A lone tyrosine stands among the charged and aliphatic side chains of a mostly helical site on this target, a DUF3969 family protein from Lachnospiraceae. The binder is a nanobody, and both chains are numbered sequentially, without an antibody numbering scheme. Every structure and binding effect here is a model's informed guess, and none has been measured.

Target sequence: MKIENICFKTNEVDTKILLINIIGVLVAIKEKKMSIEEAEKFIFSPYFIQKVKESCDEEQLIDILERGCEIEDIESLLPDRLEYNVQILIDKTLNLLGLLEKKEEDFWI

Starting nanobody: EVQLVESGGGVVQPGGSLRLSCVASRIDVELNRMAWYRQTPGNQRDWLATIIGENKLRYADSVKGRFTVSRDNAKNTVYLQMNSLRPEDTALYYCRDNLDDYWGQGTLVTVSS

Co-folded model of the target and the binder:
Amino acid sequence: MKIENICFKTNEVDTKILLINIIGVLVAIKEKKMSIEEAEKFIFSPYFIQKVKESCDEEQLIDILERGCEIEDIESLLPDRLEYNVQILIDKTLNLLGLLEKKEEDFWI
Amino acid sequence: EVQLVESGGGVVQPGGSLRLSCVASRIDVELNRMAWYRQTPGNQRDWLATIIGENKLRYADSVKGRFTVSRDNAKNTVYLQMNSLRPEDTALYYCRDNLDDYWGQGTLVTVSS
Repeated sequence: MKIENICFKTNEVDTKILLINIIGVLVAIKEKKMSIEEAEKFIFSPYFIQKVKESCDEEQLIDILERGCEIEDIESLLPDRLEYNVQILIDKTLNLLGLLEKKEEDFWI
Repeated sequence: EVQLVESGGGVVQPGGSLRLSCVASRIDVELNRMAWYRQTPGNQRDWLATIIGENKLRYADSVKGRFTVSRDNAKNTVYLQMNSLRPEDTALYYCRDNLDDYWGQGTLVTVSS
């Protein structure tokens, strides 16, 4: 069974699963249910982005992840822009998710 | 409405340098996240570099060490200094603010021998 590592298998990263997780994290930040620091330890880290780049050539996904790494800087330096920037990333991630082909098989098996 | 006008592109030999400019109106580059992207024919736009506030700079691995982003707040202008240019840097270059919904015309950089 592979469920414990699905989101972090860089050689087998499922772009749709990753986008769903990114959306969940961004909404959690927006609704103040997850700190930006926690999001950086989970998904918005340079180490994780490098692993994604090694197995995935989806340029829009990489851009979303890189901008996710900037959220703390926006909070620190441009706090009046924080909610706006988080919403933009949500919208971009949803748009990319909507462009992907429908998966025909269960994600977790 | 916000306008971002890119300029400074041209034809240059491999190993050469160019400086691109992005003049902004109706936003202050000092108070926004400003970024550079490029697009090759038939491909999606690639993020290159970001400047946030006074002192945060980020670069894509493909350009780190060769490209430098900066700004001149008095001219409301963001710059991209491109050194050690390679043929794969040939692209249409765009600057952006926090908004991704509008792309200007860009400025064309051609690196060829």

The starting design is the current lead, and each mutant is built on the lead of the moment and compared with it. Swaps always name binder residues.

Carrying R33K+R58K, the binder is predicted to attach less firmly. Both arginines, in CDR1 and CDR2 respectively, form salt bridges with the target's E70. Lysine keeps the charge but offers fewer hydrogen bonds, which may matter, although the mutant has no reliable pose in which to check.

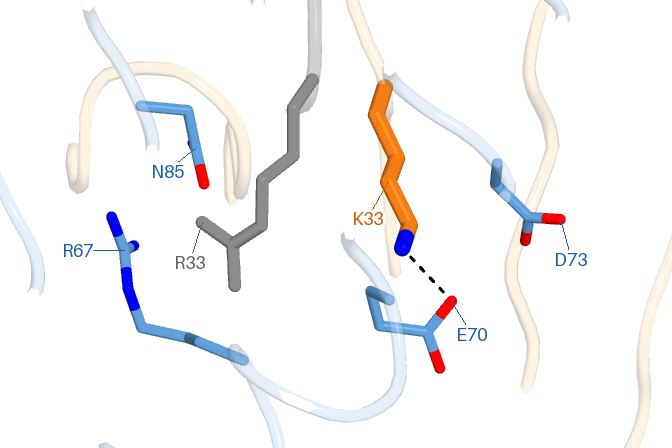
R33K near target R67, E70, D73 and N85, with the old side chain gray, the new one orange and target residues blue. The close-ups each come from a single predicted structure, whose polar contacts are dashed; only those that persist from model to model count as bonds in the text.

Variant G53S+N98A is computed to be affinity-lowering. G53 in CDR2 only grazes the target's L78, and N98 in CDR3 brushes its R67, Y84, N85 and I88. The model cannot place the mutant with confidence, and such light contacts do not explain the loss.

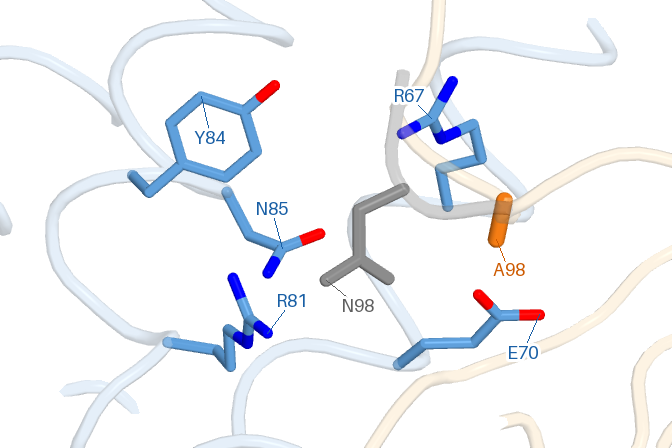
N98A near target R67, E70, R81, Y84 and N85.

The model suggests that L99Y+D100N leaves affinity lower than before. In CDR3, L99 rests against the target's tyrosine, Y84, while D100 pairs with its R67 and K92. Extra bulk at 99 or lost charge at 100 could be responsible, but the new arrangement is uncertain.

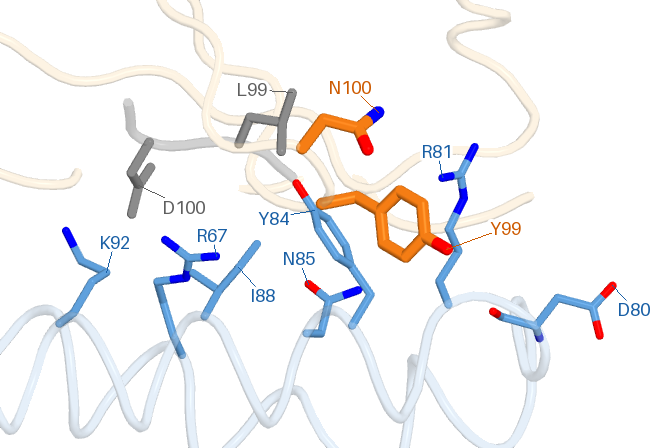
L99Y+D100N near target R67, R81, Y84 and K92.

The N32R+R58Y variant's predicted grip is looser. N32 in CDR1 hydrogen-bonds to the target's R81, so an arginine there could meet a like charge, and tyrosine cannot reproduce R58's salt bridge to target E70. Without a dependable pose, both remain conjectures.

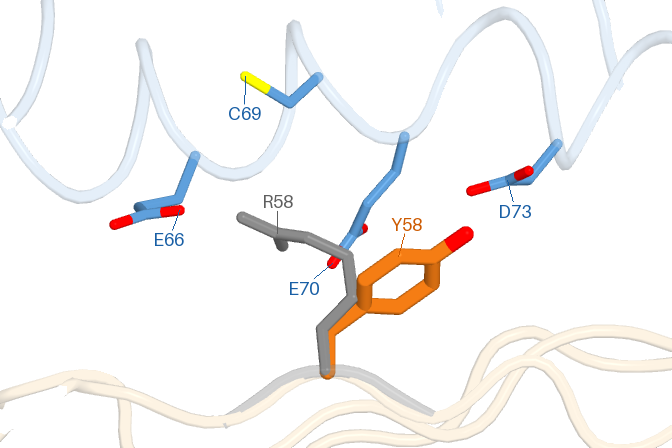
R58Y near target E66, C69, E70 and D73.

With I52V+R58G, the binder is expected to attach less firmly. I52 in CDR2 lies against the target's E70, D73, I74, L77 and L78. Valine shortens this well-surrounded side chain and glycine removes R58's altogether, plausibly leaving too little packing, though no clear binding mode emerges.

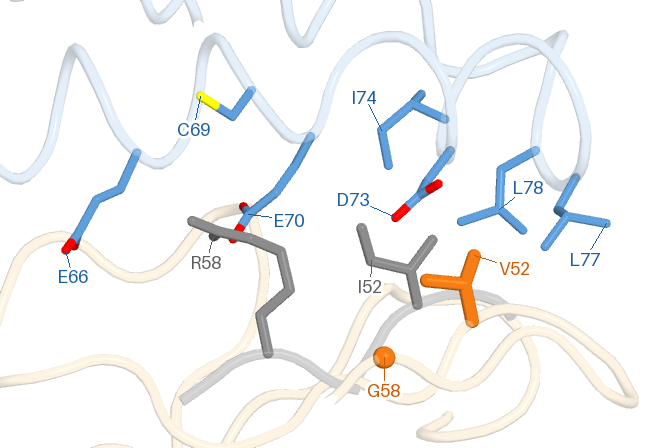
I52V+R58G near target E70, D73, I74, L77 and L78.

Variant I52L+K56E scores as affinity-lowering in the prediction. K56 in CDR2 forms a salt bridge with the target's D73 and leans on its L77. Glutamate would turn that attraction into repulsion, making it a likelier culprit than the reshaped side chain at 52, but the mutant's placement is unresolved.

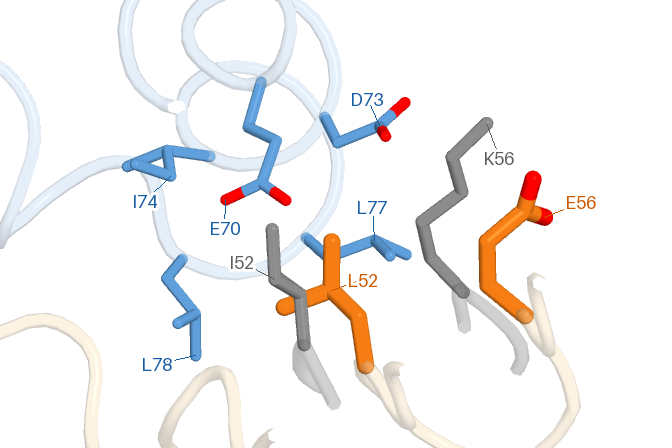
I52L+K56E near target E70, D73, I74, L77 and L78.

The model suggests that N32S+R58I raises affinity, and this mutant becomes the current lead. Both swaps give up polar bonds: S32 merely grazes the target's L78, and I58 its D73. Meanwhile binder Y37, W47 and T50 lose contacts, while R33 gains a salt bridge to target D73, D100 gains one to target R81, and D101 settles against target R67. The benefit seems to come from a shifted fit, with neither swap separately credited. Evidently the bridge from R58 is dispensable.

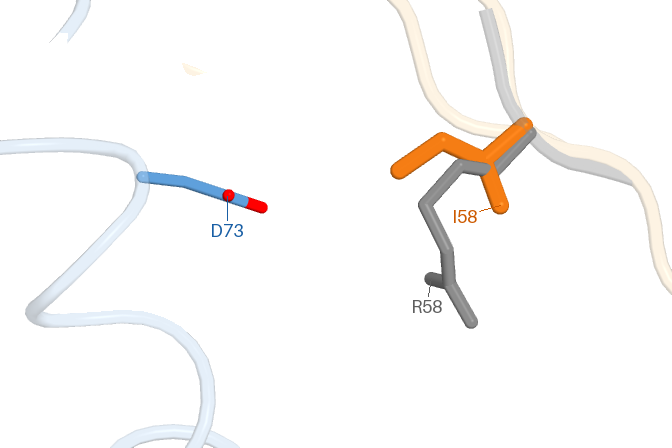
R58I near target D73.

The D101M variant's modelled grip is much looser. In the current lead, D101 in CDR3 forms salt bridges with the target's R67 and K92, despite lying near its acidic D63. Methionine cannot make these bonds and no trustworthy pose remains, suggesting that this particular lead depends on them.

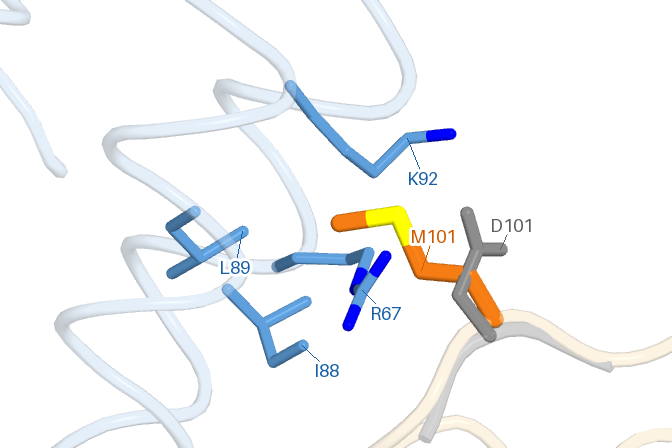
D101M near target R67, I88, L89 and K92.

Carrying I52L+L99I, the binder is predicted to hold less firmly. I52 now touches the target's D73, L77 and L78, while L99 nestles against its I74, R81 and Y84 and makes a backbone hydrogen bond to its R67. Both swaps change only branching, so shape may matter, though the new contacts cannot be established.

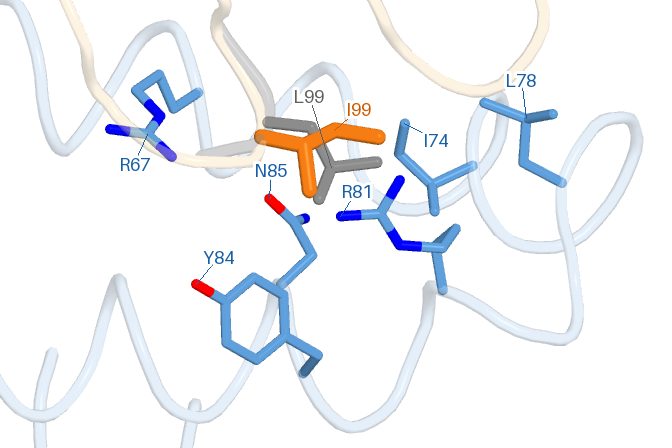
L99I near target R67, I74, L78, R81 and Y84.

Variant L99V is computed to be strongly affinity-lowering. Valine is shorter than leucine and branches closer to the backbone, so in this lead it may fail to span the target's I74, R81 and Y84. The model offers no convincing pose to test that idea.

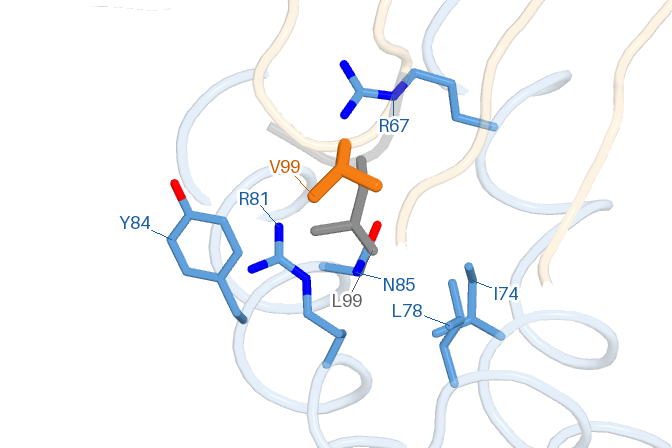
L99V near target R67, I74, L78, R81 and Y84.

The model suggests that L31Y+D101N leaves affinity far lower. L31 in CDR1 hydrogen-bonds to the target's R81 through its backbone, which tyrosine could also do. Asparagine at 101 forfeits the salt bridges to target R67 and K92, echoing D101M, but the pose is doubtful and the tyrosine may share the blame.

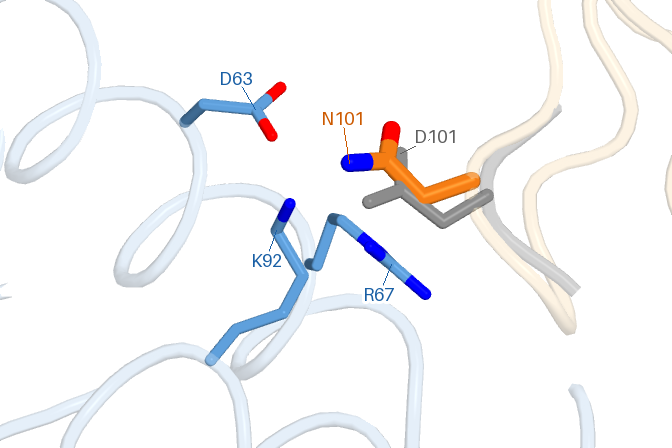
D101N near target D63, R67 and K92.

The L31R variant's predicted grip is much tighter, making it the current lead. Arginine keeps the backbone bond to the target's R81, lies along that residue despite their like charges, and adds a salt bridge to the target's D80. This new pairing, impossible for leucine, probably drives the gain. CDR3 adjusts too: L99 gains a backbone bond to target N85, and D101 comes away from target R67.

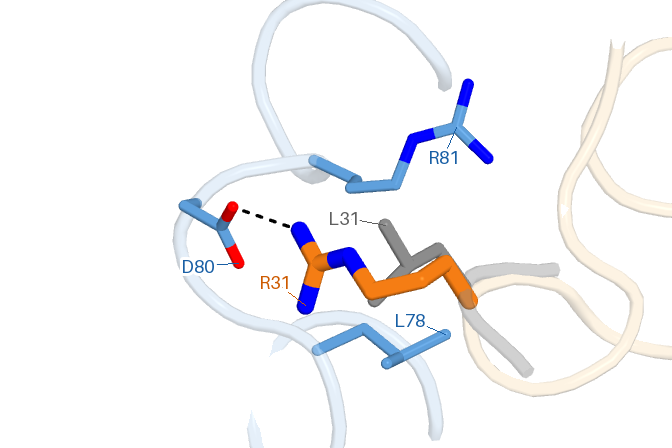
L31R near target L78, D80 and R81.

Carrying R33M+I52L, the binder is expected to attach about as firmly, and the current lead stays. Methionine gives up R33's salt bridges to the target's E70 and D73 but still rests on E70. Leucine at 52 keeps target D73 and L77 while losing L78. Those bridges appear expendable here, perhaps offset by a new hydrogen bond from binder D100 to target Y84.

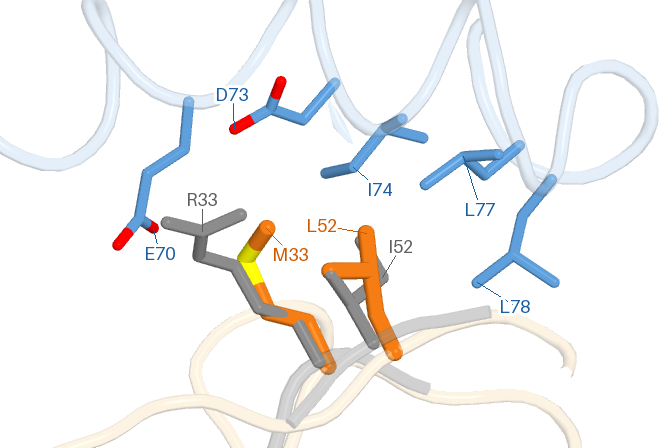
R33M+I52L near target E70, D73, I74, L77 and L78.

Variant R33F+D101G is computed to be sharply affinity-lowering. Phenylalanine covers the target's E70, D73 and I74 without salt bridges, and glycine hardly reaches its K92, formerly D101's partner. Binder R31 also stops packing against target R81. Since the methionine mutant tolerates losing the bridges at 33, the rigid ring or the missing side chain at 101 is more suspect.

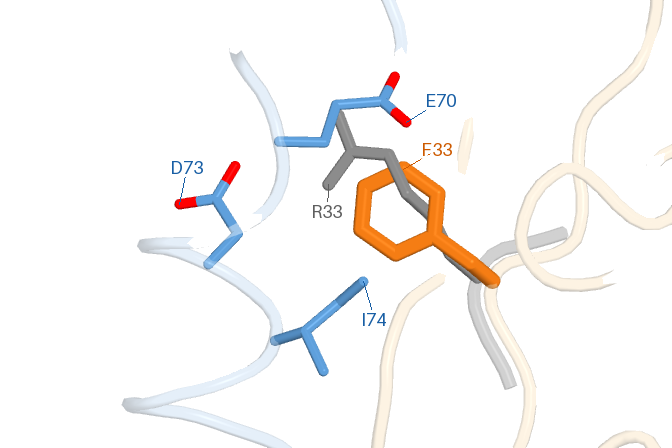
R33F near target E70, D73 and I74.

The model suggests that R31L+S32T leaves affinity far below the current lead's. Leucine retains only the backbone bond to the target's R81, losing the packing there and the salt bridge to its D80. Threonine, like serine, just skims target L78 and R81. Undoing the arginine is therefore the likely cause.

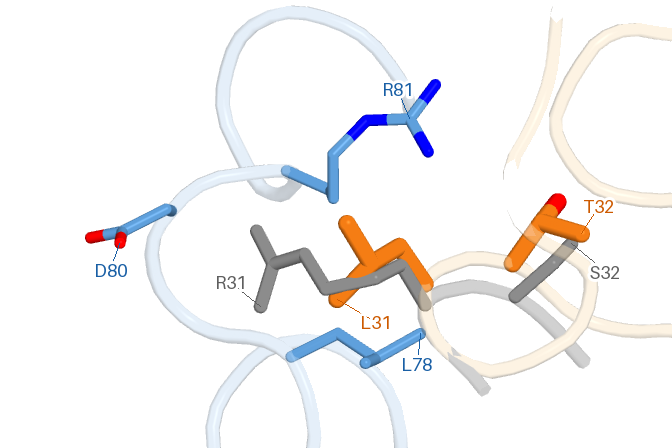
R31L+S32T near target L78, D80 and R81.

The L99V+D101M variant's modelled grip is tighter, and it becomes the current lead. Valine keeps contact with the target's I74, Y84 and N85, though it loses R81 and the backbone bond to N85. Methionine trades a salt bridge to target K92 for packing against R67 and K92, and removes a negative charge near target D63. Binder D100 now rests on target Y84 and hydrogen-bonds to it.

Each swap alone is predicted to be very damaging in the earlier lead. Perhaps R31 anchors the binder enough for CDR3 to resettle, or perhaps the two swaps accommodate each other. These mutants cannot separate the explanations, but they show why a rejected swap can deserve another try in a new background.

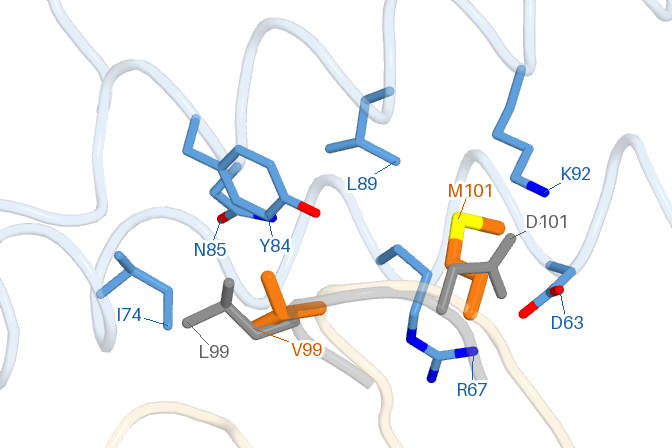
L99V+D101M near target D63, R67, I74, Y84, N85 and K92.

The best design overall carries L31R+N32S+R58I+L99V+D101M. It is predicted to bind far better than the start, with a confidently modelled interface.

Final nanobody: EVQLVESGGGVVQPGGSLRLSCVASRIDVERSRMAWYRQTPGNQRDWLATIIGENKLIYADSVKGRFTVSRDNAKNTVYLQMNSLRPEDTALYYCRDNVDMYWGQGTLVTVSS

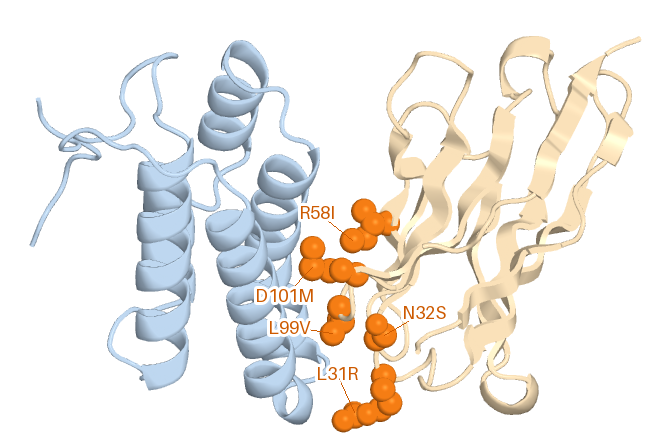
The whole final complex, with the target pale blue, the binder pale orange and side chains that differ from the start as orange spheres.

For this target, the predictions most clearly favor arginine at binder position 31, pairing with the target's D80 and lying along its R81. In CDR2 they favor an aliphatic side chain at 52 against target L77 and L78, and a positive one at 56 facing target D73. Binder R33 pairs with target E70 and D73, although methionine appears tolerable alongside L52. In CDR3, the favored arrangement has R96 pairing with target D63, a compact hydrophobe at 99 against target I74 and Y84, D100 bonding to Y84, and methionine at 101 along target R67 and K92.

The predictions argue against leucine at 31 and, less directly because other swaps accompany them, against an acid at 56, aromatics at 33 or 99, and glycine at 101. Above all, they discourage shortening 99 or removing the charge at 101 in isolation: those changes are favored only together, in a binder that already carries R31.